Antibody Fv design against an Actinomycetes carrier domain-containing protein

The binder covered a mostly helical surface of a carrier domain-containing protein from Actinomycetes. The site included the target's N-terminus and mixed hydrophobic side chains with acidic and basic ones. All structures and outcomes described here were computed, and none was measured in an experiment.

Target sequence: MRYEILEKILRAQLPALEREAVIPQDLPLATVGLDSVATVVLMDTLEDICGVTFPDEAIAPATFRTPGSLWAVLGRLASG

Starting Fv: VH: QVQLVQSGAEVKKPGASVKVSCKASGYTFAKHLMHWVRQAPGQGLEWMGYILPLYDLIKYNEKFKGKATMTSDTSASTAYMELSSLRSDDTAVYYCARGRNLAKQEMDYWGQGTTVTVSS VL: DIVMTQSPSTLSASVGDRVTITCKASQSVNKQLAWYQQKPGKAPKLLISDASTLQSGVPSRFSGSGSGTEFTLTISSLQPDDFATYFCQQLEDLPYTFGQGTKLEIK

Here is the predicted structure of the unmutated complex.
């Protein structure tokens, strides 16, 4: 998956990012509104659009900490 | 059943333009990449670019910037590609092809192809 | 651009033969490689994704392997229906380039 596609998804899901032209891969997502409810919504959206399923071990705080960590997990799930 | 149906063959003179359509059915059109691929007579495949209708995200192969313009109409589940300033070396079959999903971008369903012939 | 080079360009073989087609990338594409089959006058058909994952409905005599820069498509026992041109495509980086194709001719 292209990182720019993940950026579009994050902008659509997190209003704090709506006007950001570039989302740094090391940005802590909790600082831009990714709480537990938003995480469930984001995960559901990603499963739908990306055609992946998050296994229980991927449903972890480390996965959703930054755009970079999320992108890496998505890449592994898509390959899998 | 996923299906991509392209517009019919076109014969054009140099300098003209052509707009090829690709009507999709059997899936959620806006949520998949639509790729365009060309094949000159007796030649291989060339990736031209894609459009993601959900976010109006368009990427061109640099080779085709200025030649090709990709658009979509989500309400009609239709992708379009316009070729401008046609030359004889634009003679090819042009395919639309669906990306599997945003994580895996392999082209799992293809249109039947549209032959564009440019002759003086 | 990542250049994809296929070998051989043309391959003649008999029914029942094991055939192997090679695809080399000018730089690593990890496992982001697809194989397509194209018969004359038809659109390409996806055979293999992620270098080795066989698409639904594709006969099990087809297999793919490789990672990084070298990939192979293998047909374990060639059938008359396998007469076609085969293309690899990398999906690691834009533009998503194809190999030049390998035409498989059945004797």
């Amino acid at each position: 998956m292209r990182y720019e596609i993940l950026e579009k998804i994050l902008r659509a899901q997190l209003p704090a990012l709506e006007r950001e032209a570039v989302i740094p891969q090391d940005l802590p997502l909790a600082t831009v509104g990714l709480d537990s409810v938003a995480t469930v919504v984001l995960m559901d959206t990603l499963e739908d659009i990306c055609g992946v399923t998050f296994p229980d071990e991927a449903i972890a705080p480390a996965t959703f900490r930054t755009p970079g960590s999320l992108w890496a997990v998505l890449g592994r799930l898509a390959s899998g | 059943q996923v299906q991509l149906v392209q517009s019919g063959a076109e014969v054009k003179k140099p300098g003209a333009s052509v707009k090829v359509s690709c009507k999709a059915s059997g899936y959620t059109f806006a949520k998949h990449l639509m790729h365009w691929v060309r094949q000159a007579p007796g030649q291989g495949l060339e990736w031209m670019g894609y459009i993601l209708p959900l976010y109006d995200l368009i990427k061109y192969n640099e080779k085709f910037k200025g030649k090709a313009t990709m658009t979509s109409d989500t309400s009609a589940s239709t992708a379009y590609m316009e070729l401008s300033s046609l030359r004889s070396d634009d003679t090819a079959v042009y395919y639309c092809a669906r990306g599997r999903n945003l994580a895996k971008q392999e082209m799992d369903y293809w249109g039947q192809g549209t032959t564009v012939t440019v002759s003086s | 651009d990542i250049v994809m080079t296929q070998s051989p360009s043309t391959l003649s073989a008999s029914v029942g033969d094991r055939v192997t087609i090679t695809c080399k990338a000018s730089q690593s594409v990890n496992k982001q490689l697809a194989w397509y089959q194209q018969k004359p006058g038809k659109a390409p058909k996806l055979l293999i994704s992620d270098a080795s994952t066989l698409q639904s409905g594709v006969p099990s005599r087809f297999s793919g392997s490789g990672s990084g820069t070298e990939f192979t498509l293998t047909i374990s026992s060639l059938q008359p229906d396998d007469f076609a041109t085969y293309f690899c495509q990398q999906l690691e980086d834009l533009p998503y380039t194809f190999g030049q194709g390998t035409k498989l001719e059945i004797k």

Numbering runs sequentially along each chain, without an antibody numbering scheme. Target I5, I9, I49 and C50 supplied much of the hydrophobic surface, while R2, E4, K8 and D48 supplied the charges. Each trial was built on the current lead, initially the starting Fv, and compared with it.

Trial 1. The swaps were Q to G at heavy-chain position 105, with D to E at position 93 and Y to F at position 96 in the light chain. Q105 had grazed target M1, R2 and I5, D93 had salt-bridged to R2, and Y96 had brushed R2. The variant was predicted to be a much poorer binder than the current lead. It could not be placed reliably on the target. Glycine may have loosened CDR-H3, but no swap was isolated.

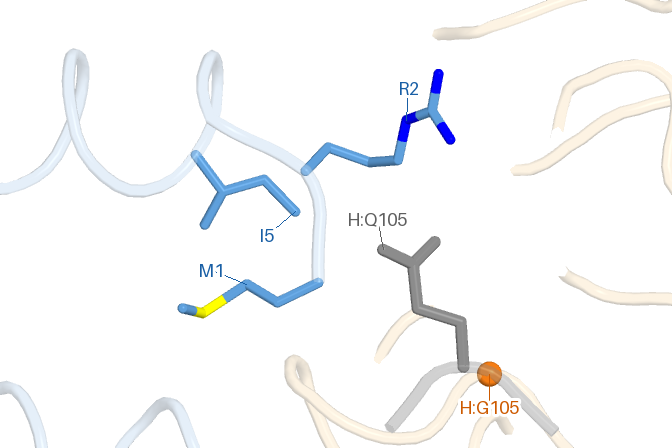
Q to G at heavy-chain position 105 near target M1, R2 and I5, with the old side chain gray, the new orange and target residues blue. Here and below, any dashes link polar atoms that lie close in one sampled model; a bond that most other predictions lack is treated as absent in the text.

Trial 2. Heavy-chain Y to G at position 55 and L to V at position 102 accompanied light-chain D to L at position 93. Y55 had rested against target K8 and I9, L102 against I5, I49 and C50, and D93 had paired with R2. The swaps greatly weakened predicted binding. No dependable pose emerged, plausibly because two hydrophobic side chains shrank and a charge pair vanished at once.

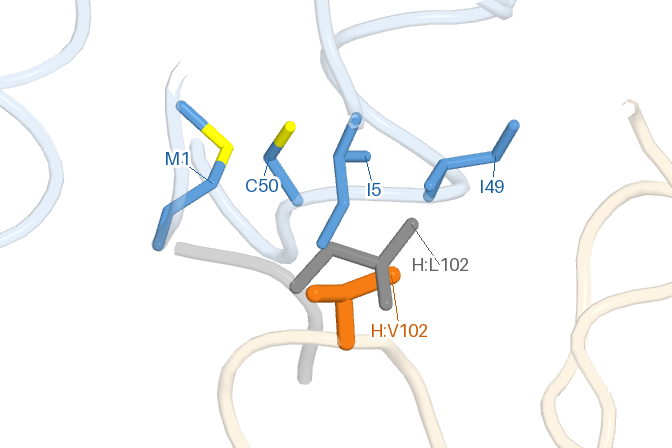
L to V at heavy-chain position 102, with target M1, I5, I49 and C50.

Trial 3. The heavy-chain swaps were P to T at position 53 and G to D at position 99. Neither old residue had touched the target consistently. By the model's reckoning, the variant was a much stronger binder, and it became the current lead. The new residues also lacked steady contacts, but heavy-chain K31 gained packing against target D48, Y55 reached target I49, and D56 formed a salt bridge with target K8. Proline and glycine strongly influence backbone shape, so either swap may have repositioned the loops.

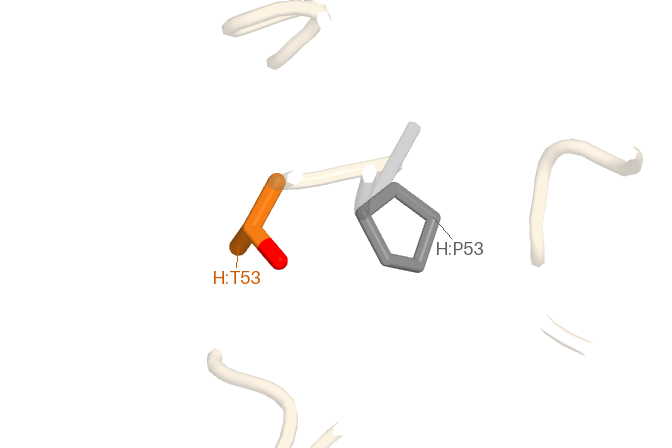
P to T at heavy-chain position 53, with the old binder overlaid on the new pose and no target residue close enough to draw.

Trial 4. The heavy chain took Y to W at position 50 and L to I at position 102. Y50 had skimmed target R2, E4 and I5, while L102 had packed against I5 and I49 and shared a backbone hydrogen bond with I49. Predicted binding afterward was far weaker, with no trustworthy pose. Tryptophan may have crowded the interface, or position 102 may have been a poor fit for side chains that branch near the backbone, as isoleucine and valine do.

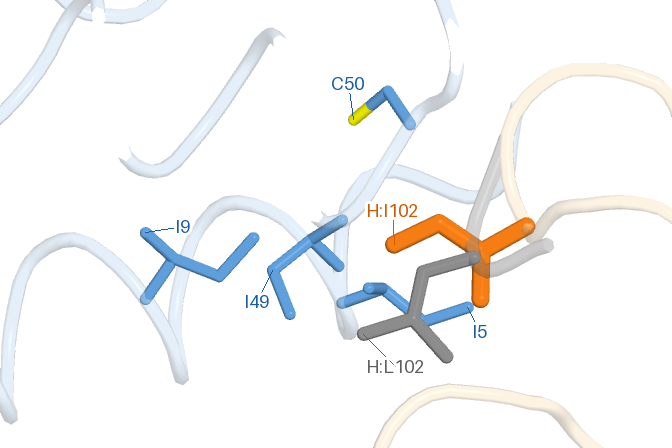
L to I at heavy-chain position 102, with target I5, I9, I49 and C50.

Trial 5. The heavy-chain swaps were L to K at position 57, K to D at position 59 and N to T at position 101. L57 had contacted target I5 and K8, K59 had sat near the like-charged R2, and N101 had packed against C50 and hydrogen-bonded to its backbone. The model rated this a much poorer binder and left its placement uncertain. A lysine beside target K8, or loss of the asparagine's bond, may have outweighed any charge relief near R2.

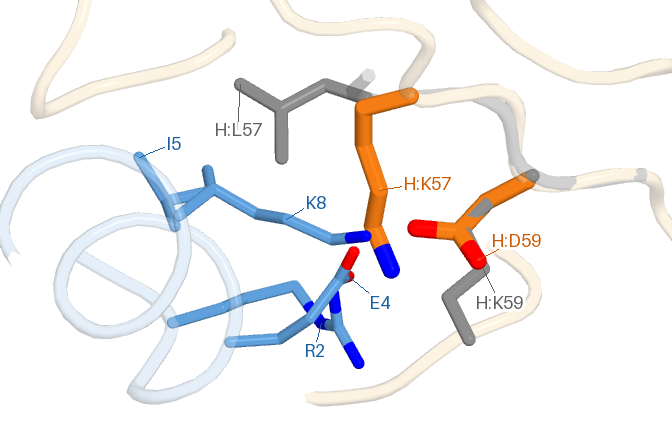
Heavy-chain L to K at position 57 and K to D at position 59, overlaid on the earlier pose with target R2, E4, I5 and K8.

Trial 6. The heavy chain received T to P at position 53, D to G at position 99 and E to D at position 106. None of these positions had a steady target contact. The effect was to weaken predicted binding sharply. Heavy-chain L102 gained contact with target C50, but Y55 lost target I49, A103 lost target M1, and the D56 salt bridge to target K8 broke. This reversal supported an indirect role for T53, D99 or both, although the third swap may have contributed.

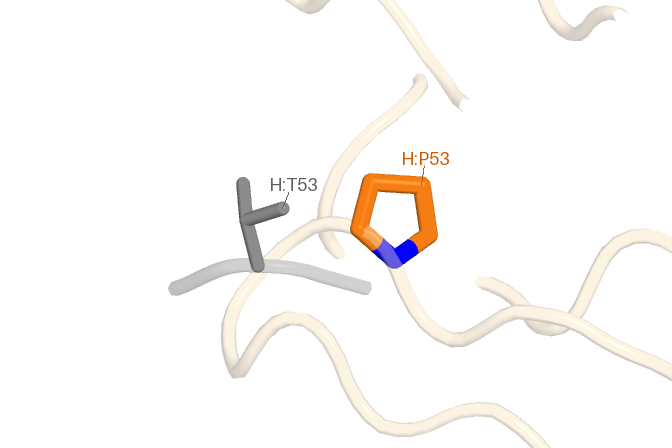
T to P at heavy-chain position 53, with no target residue close enough to draw.

Trial 7. The heavy-chain swaps were L to K at position 54, Q to H at position 105 and D to L at position 108. Only Q105 had met the target, lightly, at R2 and I5. The model judged the variant a stronger binder, and all three swaps passed into the current lead. H105 packed against target I5, which heavy-chain L102 ceased to do. The histidine ring may have covered I5 better than glutamine, though K54 and L108 could have helped without steady contacts.

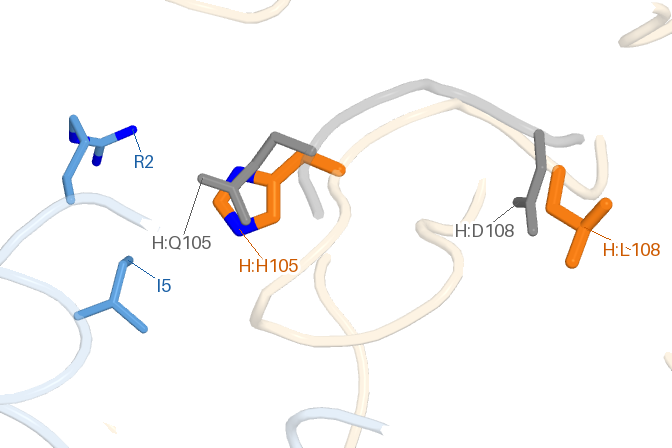
Heavy-chain Q to H at position 105 and D to L at position 108, with target R2 and I5.

Trial 8. Y to N at heavy-chain position 50 came with L to F at light-chain position 94. In the current lead, Y50 hydrogen-bonded to target R2 and L94 lay against it. Computed binding was much weaker, and no pose was reliable. Asparagine may have been too short to reach the arginine, or phenylalanine too bulky beside it.

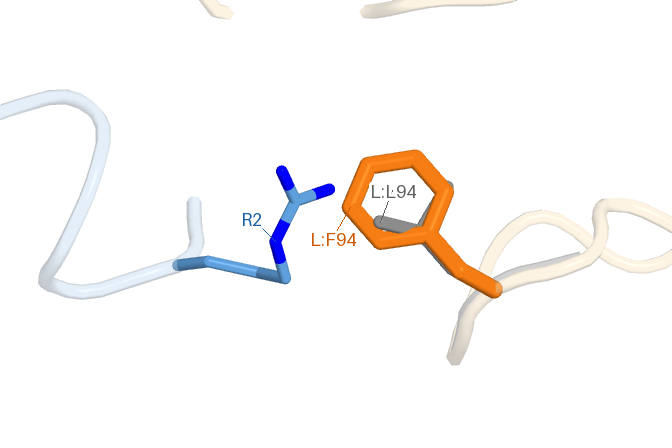
L to F at light-chain position 94, overlaid on the earlier pose with target R2.

Trial 9. The heavy chain took K to L at position 54 and E to P at position 106, neither in regular contact with the target. This was predicted to give a far poorer binder than the current lead. The model found no convincing pose, and direct contacts did not explain the loss. Proline might have distorted CDR-H3.

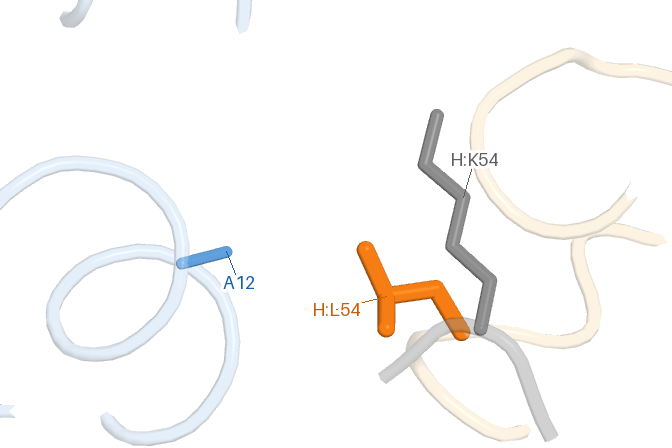
K to L at heavy-chain position 54, with target A12.

Trial 10. Heavy-chain K to L at position 54 and L to A at position 108 accompanied light-chain Y to F at position 96. Only Y96 had a steady contact, a hydrogen bond to target R2. Together the swaps greatly weakened modelled binding. F96 packed against R2 but lacked the hydroxyl for that bond. Heavy-chain Y50 gained packing with R2, and A103 and H105 gained contacts with target M1, while K31 lost packing with target D48 and D56 lost its bonds to target K8. The lost polar links may have mattered more than the gains.

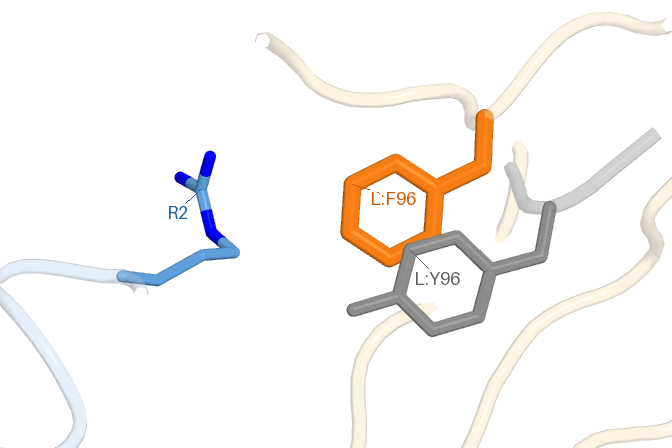
Y to F at light-chain position 96, with target R2.

Trial 11. The heavy-chain swaps were Y to W at position 55 and D to Q at position 56. Y55 had covered target K8, I9, A12 and I49, and D56 had held K8 through a salt bridge and a backbone hydrogen bond. By the model's estimate, the variant was a much weaker binder. W55 touched the same residues, Q56 kept the backbone bond, and heavy-chain L102 regained target I5. The missing salt bridge was the likeliest cause, though tryptophan could not be cleared.

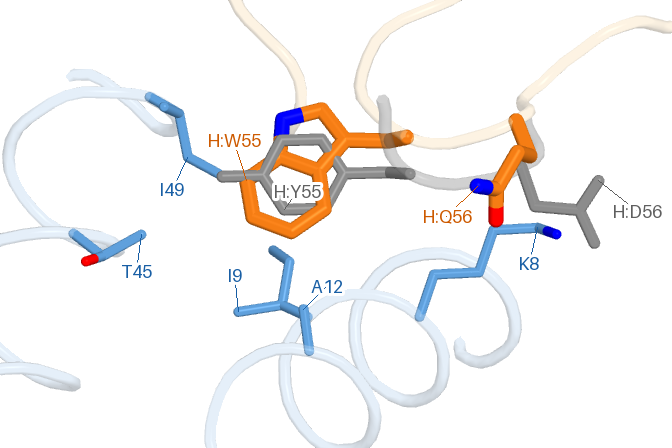
Heavy-chain Y to W at position 55 and D to Q at position 56, with target K8, I9, A12, T45 and I49.

Trial 12. The heavy chain received L to Q at position 57 and N to S at position 101. L57 had leaned on target I5 and K8, and N101 had bonded to the backbone of C50. Expected binding afterward was far weaker, and the pose was uncertain. Glutamine may have suited the hydrophobic contact poorly, and serine may have lacked asparagine's reach.

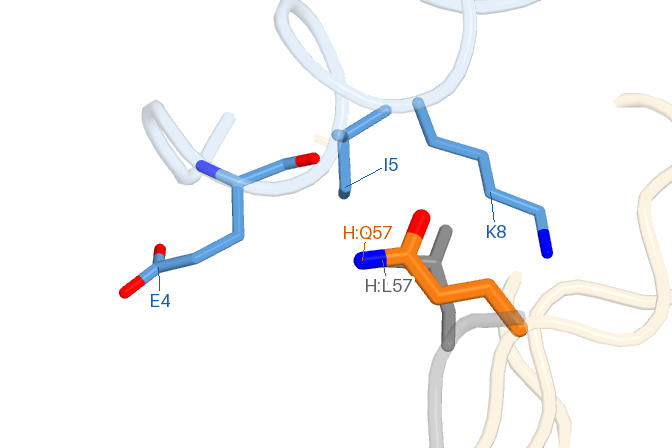
L to Q at heavy-chain position 57, with target E4, I5 and K8.

Trial 13. Heavy-chain D to E at position 56 and K to S at position 59 came with light-chain L to D at position 94. D56 and K59 had salt-bridged to target K8 and E4, respectively, and L94 had rested on R2. The prediction was a much poorer binder, with no secure placement. Removing the partner of target E4 may have hurt, and acids near target K8 and R2 did not rescue the combination.

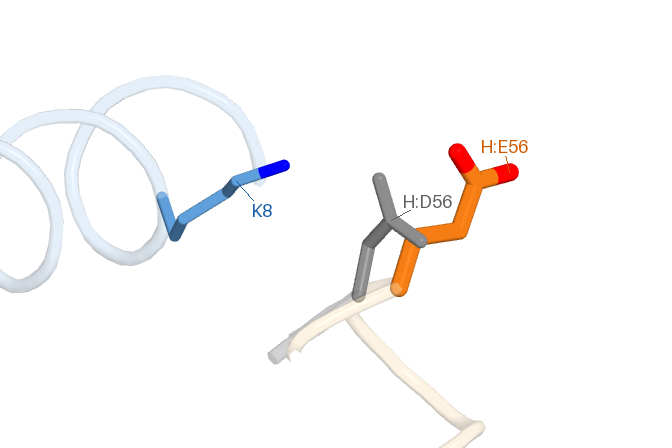
D to E at heavy-chain position 56, overlaid on the earlier pose with target K8.

Trial 14. The heavy-chain swaps were A to T at position 30, R to Q at position 100 and A to L at position 103. Only A103 had steadily touched the target, at M1 and C50. The swaps sharply reduced predicted binding. L103 kept those contacts and added target V52 and A78, and heavy-chain L57 reached target E4. However, heavy-chain K31 lost target I49, and D56 lost its bonds to target K8. The larger leucine may have shifted the binder, gaining local packing at a cost elsewhere.

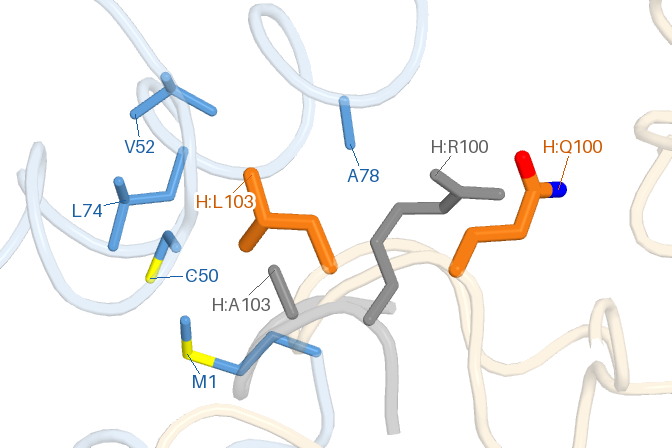
Heavy-chain A to L at position 103 and R to Q at position 100, with target M1, C50, V52, L74 and A78.

Trial 15. The heavy chain took L to N at position 102 and A to G at position 103. L102 had engaged target I49 through packing and a backbone hydrogen bond, and A103 had touched M1 and C50. The model reckoned this a far weaker binder and could not place it confidently. The loop tip probably lost hydrophobic contact and became more flexible.

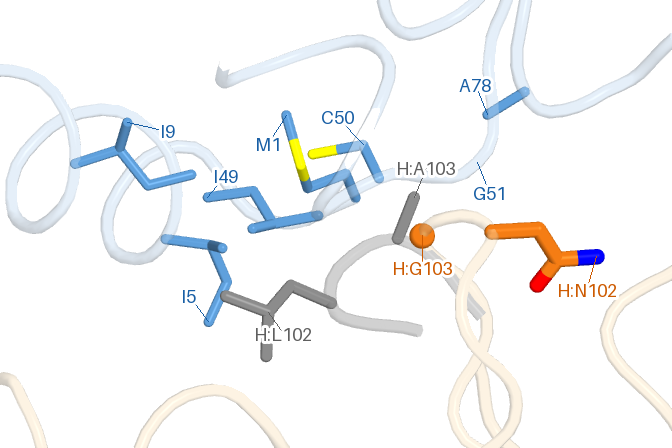
Heavy-chain L to N at position 102 and A to G at position 103, overlaid on the earlier pose near target M1, I49 and C50.

Trial 16. N to L at heavy-chain position 101 accompanied L to D at light-chain position 94. N101 had hydrogen-bonded to the backbone of target C50, and L94 had lain against target R2. Modelled binding was much weaker, without a reliable pose. Leucine's side chain cannot make that hydrogen bond, and aspartate may again have been a poor substitute for nonpolar packing.

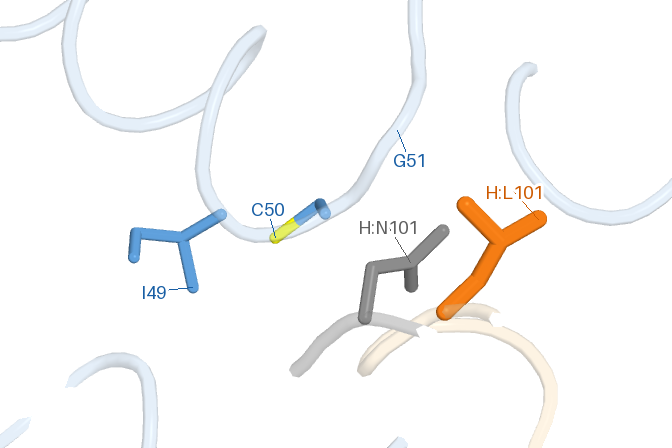
N to L at heavy-chain position 101, with target I49, C50 and G51.

Trial 17. The heavy-chain swaps were K to N at position 31, Y to I at position 55 and N to W at position 101. K31 had salt-bridged to target D48 and touched I49, Y55 had spanned K8, I9, A12 and I49, and N101 had bonded to C50. The variant was expected to be a far poorer binder than the current lead. Its pose was unresolved, perhaps because a charge pair, a broad ring contact and a hydrogen bond were all disturbed.

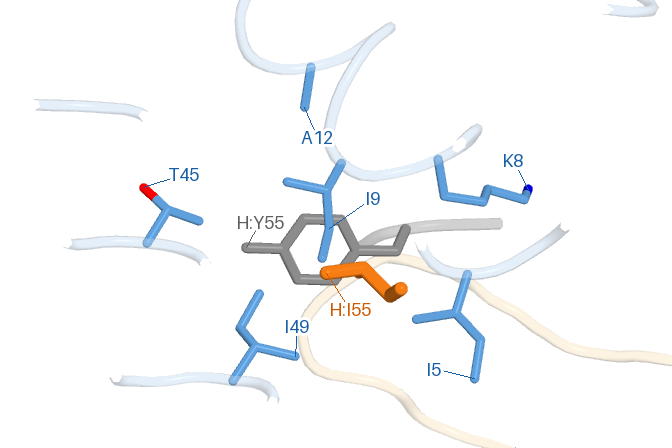
Y to I at heavy-chain position 55, with target I5, K8, I9, A12, T45 and I49.

The best design came from trial 7. It carried heavy-chain T53 and D99 from trial 3, plus K54, H105 and L108. It was predicted to bind far better than the starting Fv, with moderate confidence in the interface.

Final Fv: VH: QVQLVQSGAEVKKPGASVKVSCKASGYTFAKHLMHWVRQAPGQGLEWMGYILTKYDLIKYNEKFKGKATMTSDTSASTAYMELSSLRSDDTAVYYCARDRNLAKHEMLYWGQGTTVTVSS VL: DIVMTQSPSTLSASVGDRVTITCKASQSVNKQLAWYQQKPGKAPKLLISDASTLQSGVPSRFSGSGSGTEFTLTISSLQPDDFATYFCQQLEDLPYTFGQGTKLEIK

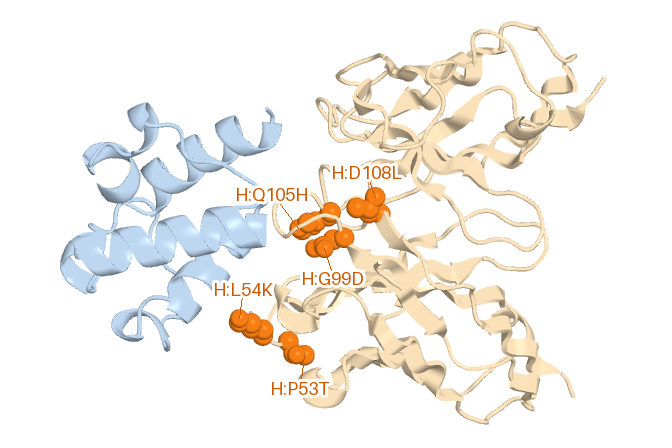
The whole final complex, with the target pale blue, the binder pale orange and side chains that differ from the start as orange spheres.

The predictions favored hydrophobic cover over target I5, I9, I49 and C50, supplied by heavy-chain rings at positions 55 and 105, leucines at 57 and 102, and a small alanine at 103. Around these, they favored complementary charges, with heavy-chain K31, D56 and K59 facing target D48, K8 and E4. Heavy-chain N101 and K104 hydrogen-bonded to the target backbone at C50 and A78. Target R2 was held by hydrogen bonds from heavy-chain Y50 and light-chain Y96, with nonpolar packing from light-chain L94.

Because swaps always came in groups, individual preferences remained inferences. The clearest pattern was the salt bridge from heavy-chain D56 to target K8, which appeared with the large predicted gain and was missing from every losing variant that still had a clear pose. The predictions favored keeping heavy-chain T53 and D99, which may have supported that bridge. They disfavored combinations that replaced heavy-chain N101 or L102, disturbed the partners of target R2, or added packing at the expense of the salt bridge to target K8.